Biochemist: The target is a bacterial protein containing a CdiI immunity protein domain.

Target sequence: MSDVLALLDVFHRARDLVARPGNDFAWSSWRDGDHALEEIDAIILRLQRGEIPARQAMSILFAPTGPMQELSLSSGWGNRFLGLAEEFDAAIGDAP

Starting minibinder: SKKYELLDKLIKEARKIIPEEDADEMEAFLAKKIEINPNLTEEELEEIFEFTLKVYLIKYENQ

This is the structural model for those sequences.
């Protein structure tokens, strides 16, 4: 069972990291910071309404080959990403 | 090339400890990084590999 409030917390913290000046998007599959924030904000908006976006749409952002991992490594916050991915897994729960 | 040879060695080791489909995914991901970034060094490739492997292992532990 997914925990909406925990998911919101994780995505807000992820947003803060992605929004930082100085992130290096050259190695990420995200086009630039605006497109990355657009994607994260769409998820946050749905969660704020009490809706759970599709598991895959959320999970791909925290996937081991996903765009947030790419950004975290190129931008120097890989350890923070590891913690967020762990928190995300706990918040999203097992697949039904 | 030296980077692709290194990748083959690294993935061979990963296949010993993660599922085959995840190792295939990692191999494709790292090969793409080599392709799109001609300046990627072998050291950087190893760093990306180790970090990506760590993320896989964390996800298995969290179930």
């Amino acid at each position: 069972m997914s925990d909406v409030l925990a998911l919101l917390d994780v995505f807000h913290r992820a947003r803060d990291l992605v929004a930082r000046p100085g992130n290096d998007f050259a190695w990420s599959s995200w086009r630039d910071g605006d497109h990355a924030l657009e994607e994260i904000d769409a998820i946050i908006l749905r969660l704020q309404r009490g809706e759970i976006p599709a598991r895959q749409a959320m999970s791909i952002l925290f996937a081991p080959t996903g765009p947030m991992q790419e950004l975290s490594l190129s931008s120097g916050w890989g350890n923070r990403f590891l913690g967020l991915a762990e928190e995300f897994d706990a918040a999203i729960g097992d697949a039904p | 090339s030296k980077k692709y040879e290194l990748l083959d060695k690294l993935i061979k080791e990963a296949r010993k400890i993660i599922p085959e489909e995840d190792a295939d995914e990692m191999e494709a991901f790292l090969a793409k990084k080599i392709e799109i970034n001609p300046n990627l060094t072998e050291e950087e490739l190893e760093e990306i590999f180790e970090f990506t492997l760590k993320v896989y292992l964390i996800k298995y532990e969290n179930q």

Where do they meet?

Structural biologist: The binder's second and third helices cover target helices bearing Gln69, Glu70, Leu82 and Asp89, and loops bearing Trp27, Pro64 and Thr65. All structures and binding outcomes here are predictions, not measurements.

Biochemist: In binder helix 2, Phe29 rests against target Thr65 and Glu70. Can I order phenylalanine 29 to arginine without worrying about losing binding?

Structural biologist: Yes, predicted binding holds steady, so the parent, our best design so far, stays. Arginine hydrogen-bonds to Thr65, perhaps offsetting lost packing on Glu70 and elsewhere.

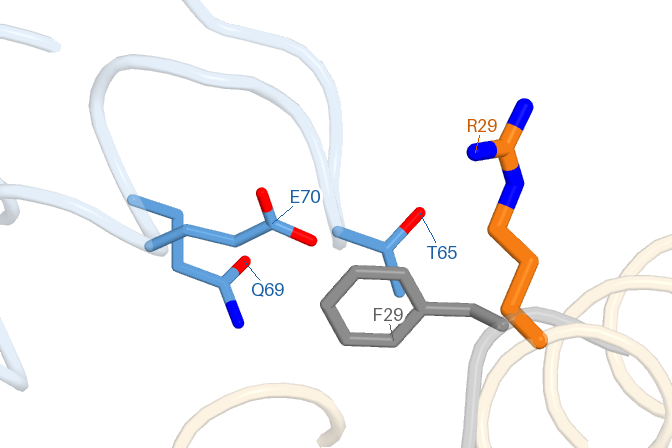
Phenylalanine 29 to arginine, with the old side chain gray, the new one orange, and target Thr65, Gln69 and Glu70 blue. Each close-up shows one of several predicted models, with close polar atoms joined by dashes; the text counts only contacts that most of the models share.

Biochemist: Does phenylalanine 29 to lysine retain, exceed or fall short of the parent's binding?

Structural biologist: It is predicted to retain it, and the parent stays. The pose is too uncertain to explain why.

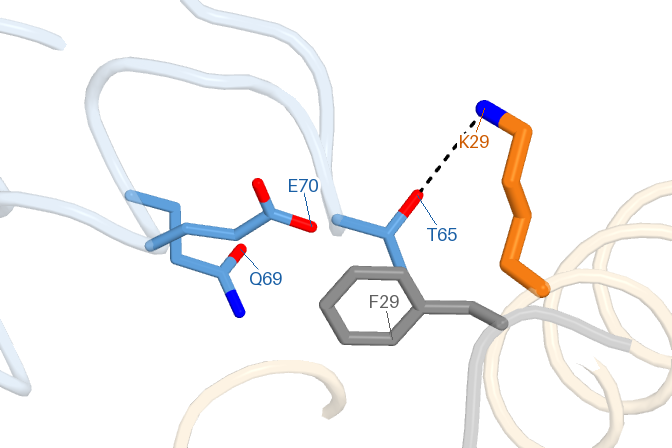
Phenylalanine 29 to lysine, beside target Thr65, Gln69 and Glu70.

Biochemist: Lys33, in binder helix 2, hydrogen-bonds to the target's Trp27 backbone and forms a salt bridge with Glu70. Is binding preserved with lysine 33 to leucine?

Structural biologist: No, predicted binding is reduced, so lysine stays. No reliable pose emerges, but leucine's side chain can make neither polar interaction, which probably explains the loss.

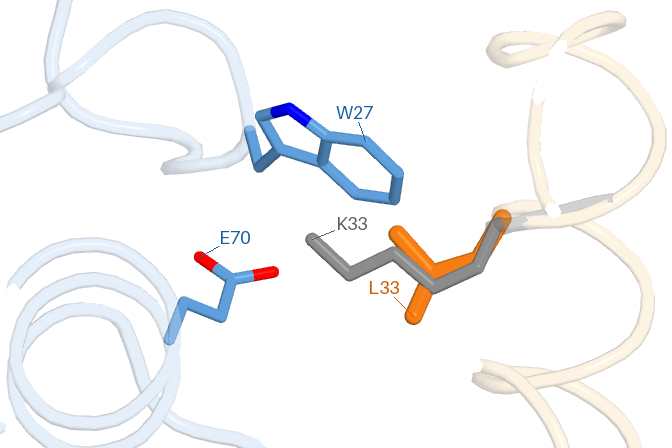
Lysine 33 to leucine, laid onto the parent's pose beside target Trp27 and Glu70.

Biochemist: Thr52, in binder helix 3, touches target Pro64 and hydrogen-bonds to Gln69. Does the threonine 52 to phenylalanine design bind more tightly than the parent?

Structural biologist: No, less tightly in the prediction, so it is dropped. Its placement is uncertain, but the ring may be too bulky here.

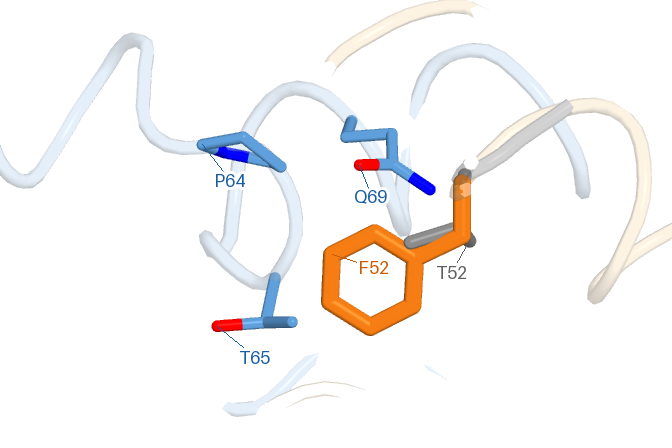
Threonine 52 to phenylalanine, laid onto the parent's pose near target Pro64, Thr65 and Gln69.

Biochemist: Asn62, at the end of binder helix 3, hydrogen-bonds to target Asp89. Can I order asparagine 62 to histidine without losing binding?

Structural biologist: Yes, binding is expected to hold, and the parent stays. Histidine touches Asp89 without the hydrogen bond, and some packing elsewhere disappears, suggesting those contacts are dispensable.

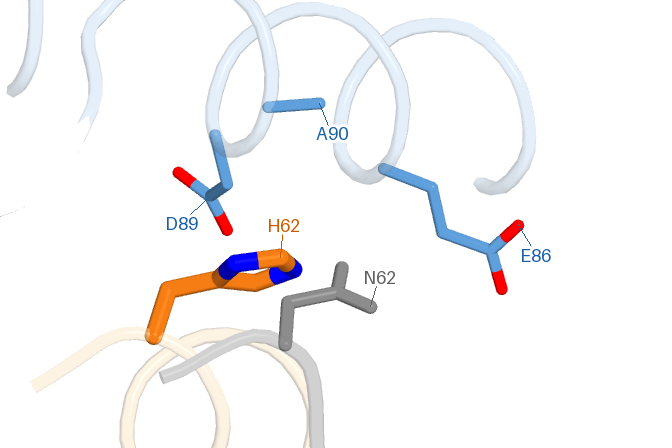
Asparagine 62 to histidine, with target Glu86, Asp89 and Ala90.

Biochemist: Leu10, in binder helix 1, makes no consistent target contact. How does leucine 10 to glutamine compare with the parent?

Structural biologist: It retains the predicted binding and isn't adopted. The pose is unresolved, though distance from the interface may explain the tolerance.

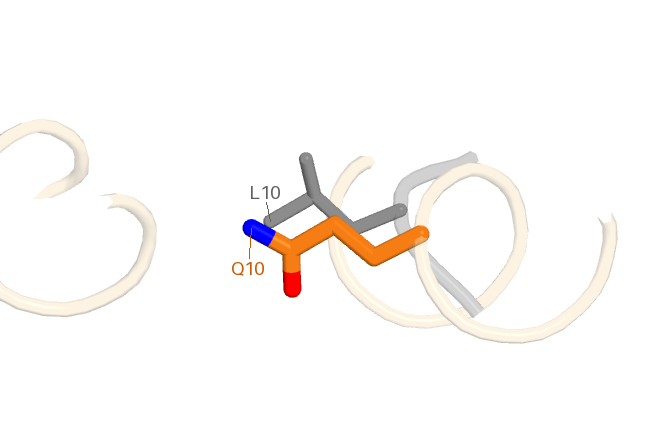
Leucine 10 to glutamine, with no target residue close enough to draw.

Biochemist: Lys59, in binder helix 3, touches target Pro64 and forms a salt bridge with Asp89. Is binding preserved with lysine 59 to arginine?

Structural biologist: Preserved and greatly improved, by prediction, making this the new parent. Arginine keeps the salt bridge, lies against target Ala85 and hydrogen-bonds to the Phe62 backbone. Its broad guanidinium group can engage several acceptors at once, which likely helps. Elsewhere, binder Ile48 gains contact with target Leu73, while binder Thr52 and Asn62 lose some packing.

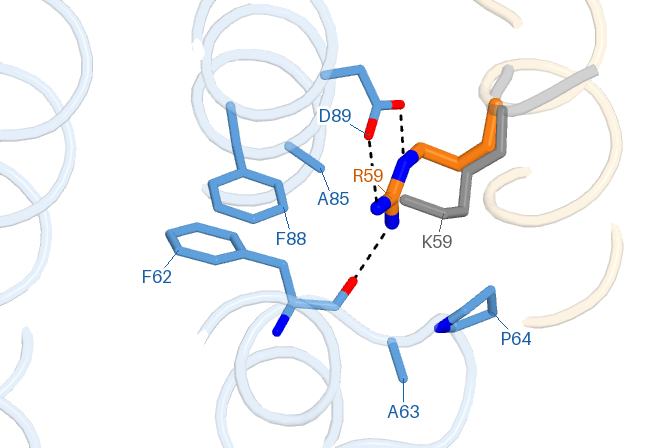
Lysine 59 to arginine, with target residues including Phe62, Pro64, Ala85 and Asp89.

Biochemist: Next door, binder Ile58 sits against target Leu82 and Glu86. Does isoleucine 58 to valine bind more tightly?

Structural biologist: No, just as tightly in the model, so isoleucine stays. Valine reaches both residues, suggesting the extra carbon adds little.

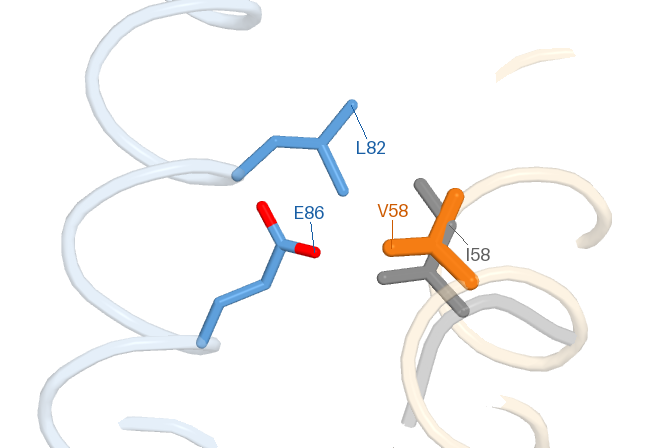
Isoleucine 58 to valine, beside target Leu82 and Glu86.

Biochemist: Glu44, early in binder helix 3, only grazes target Trp27. Can I order glutamate 44 to lysine without risking binding?

Structural biologist: Yes, binding is predicted to improve, and the mutation joins Arg59 in the parent. Lysine lies against Trp27, and binder Glu47 gains contact with target Leu73. The electron-rich tryptophan ring probably suits a positive neighbor better than a negative one.

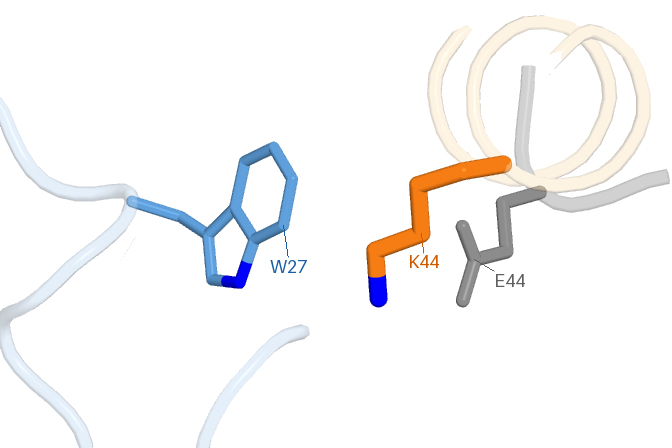
Glutamate 44 to lysine, beside target Trp27.

Biochemist: Back to binder Lys33, which links target Trp27 and Glu70. Does lysine 33 to glycine match, exceed or fall short of the parent?

Structural biologist: Its predicted binding falls far short, so lysine stays. There is no dependable pose, but glycine, like leucine, gives up the polar interactions, and it may also loosen the helix.

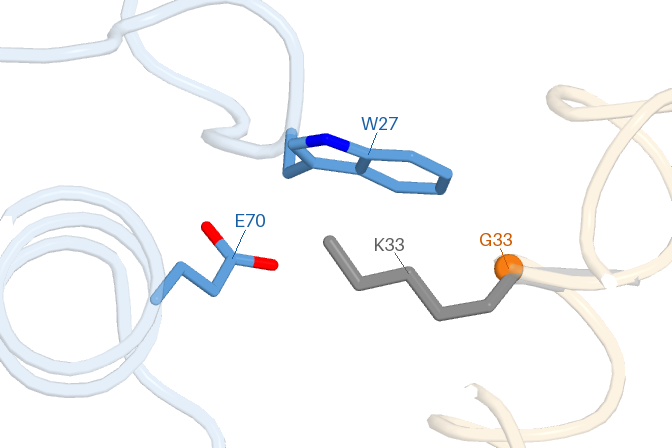
Lysine 33 to glycine, laid onto the parent's pose near target Trp27 and Glu70.

Biochemist: Binder Phe29 still contacts target Thr65 and Glu70. Is binding preserved with phenylalanine 29 to tyrosine?

Structural biologist: No, computed binding is reduced, so phenylalanine stays. Tyrosine keeps that packing and adds hydrogen bonds to target Gln69 and Glu70, while binder Glu25 loses contact with Thr65. Arginine here lost that contact too without harm, so the contacts don't explain the drop.

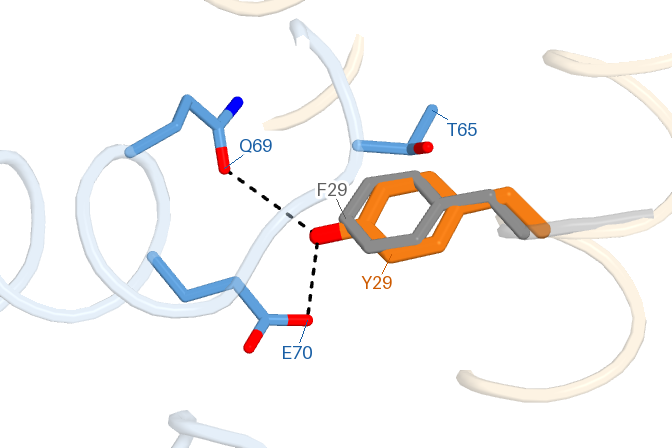
Phenylalanine 29 to tyrosine, with target Thr65, Gln69 and Glu70.

Biochemist: Asn37, in the binder loop between helices 2 and 3, touches target Trp27. Does asparagine 37 to histidine bind more tightly?

Structural biologist: Yes, more tightly by prediction, and it becomes the parent. Histidine touches the same tryptophan, and its ring may offer a better packing surface.

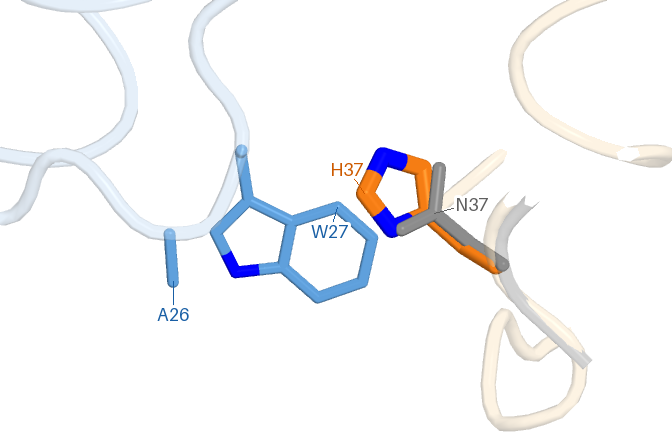
Asparagine 37 to histidine, near target Ala26 and Trp27.

Biochemist: Tyr56, in binder helix 3, now lies against target Pro64 and Thr65. Can I safely order tyrosine 56 to phenylalanine?

Structural biologist: Yes, expected binding holds steady, and the parent is unchanged. Both contacts persist, so the hydroxyl seems unnecessary.

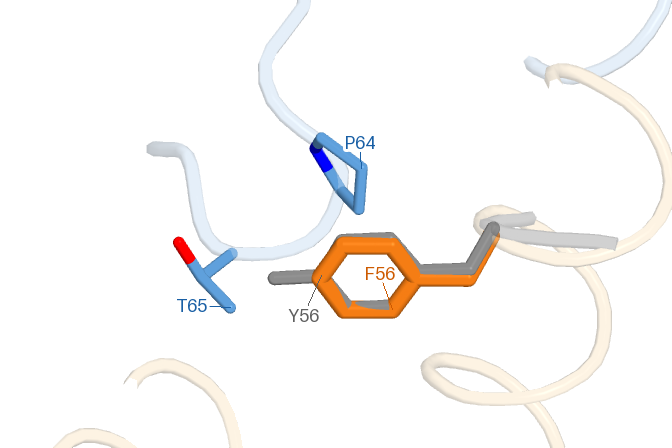
Tyrosine 56 to phenylalanine, beside target Pro64 and Thr65.

Biochemist: Met26, in binder helix 2, just brushes target Thr65. Where does methionine 26 to asparagine stand against the parent?

Structural biologist: It falls short in predicted binding and is dropped. Asparagine makes no lasting target contact, and binder Tyr56 loses touch with Thr65. Methionine may support the binder's own packing in a way a short polar side chain cannot.

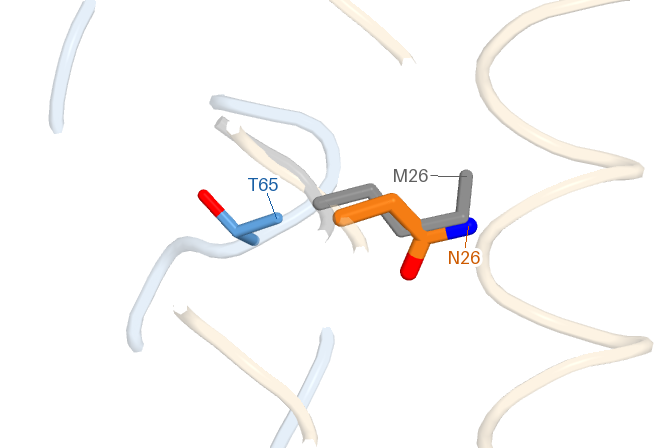
Methionine 26 to asparagine, near target Thr65.

Biochemist: Binder Thr52 still hydrogen-bonds to target Gln69 but no longer rests on Pro64. Is binding preserved with threonine 52 to valine?

Structural biologist: Preserved and improved in the prediction, so valine is carried forward. It contacts Pro64 and Gln69, although binder Tyr56 loses target Thr65. Valine swaps threonine's hydroxyl for a methyl, and given the phenylalanine result, this spot seems to suit a small nonpolar group.

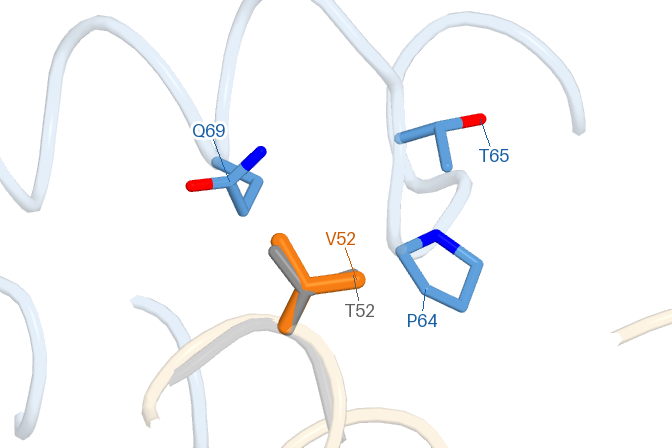
Threonine 52 to valine, with target Pro64, Thr65 and Gln69.

Biochemist: Lys54, in binder helix 3, leans on target Leu82. Does lysine 54 to glutamine bind more tightly?

Structural biologist: No, just as tightly as modelled, so lysine stays. Glutamine also reaches Leu82, suggesting the charge matters little.

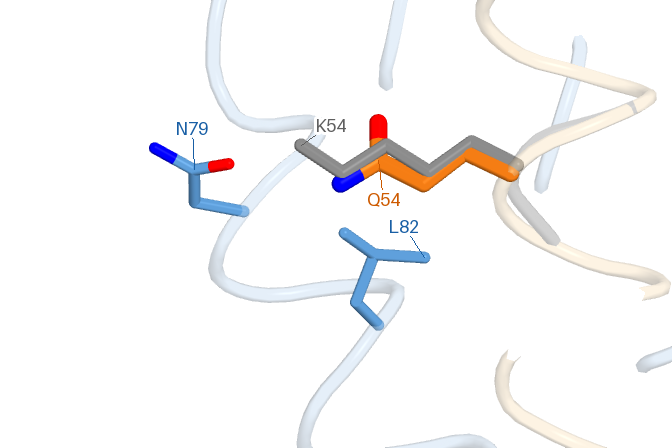
Lysine 54 to glutamine, near target Asn79 and Leu82.

Biochemist: Which design is best overall?

Structural biologist: The one combining lysine 59 to arginine, glutamate 44 to lysine, asparagine 37 to histidine and threonine 52 to valine. Its predicted binding is far better than the starting design's, and its interface is confidently modelled.

Final sequence: SKKYELLDKLIKEARKIIPEEDADEMEAFLAKKIEIHPNLTEEKLEEIFEFVLKVYLIRYENQ

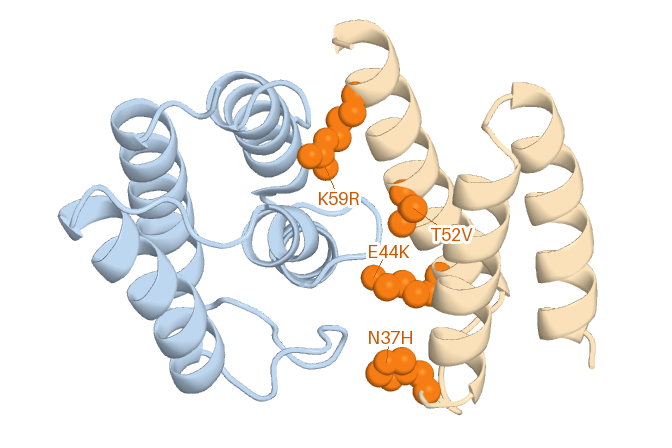
The final complex, with the target pale blue, the binder pale orange and the side chains that differ from the start as orange spheres.

Biochemist: So what does this target want from a binder?

Structural biologist: The predictions favor a nonpolar face on helix 3 with polar anchors on either side. Binder Ile48, Phe51, Val55 and Ile58 cover target Pro64, Leu73, Phe81 and Leu82, though of these only position 58 is varied. Beside them, position 52 does best with compact, nonpolar valine.

On one side, they favor binder Arg59, bridging target Asp89 and the Phe62 backbone. On the other, they favor binder Lys33, linking target Glu70 and the Trp27 backbone, with binder His37 and Lys44 against that tryptophan. Binder positions 54, 56, 58 and 62 tolerate the modest changes tried.

They disfavor removing the binder's Lys33, a bulky ring at 52, asparagine at 26 and tyrosine at 29, where extra hydrogen bonds come with weaker predicted binding.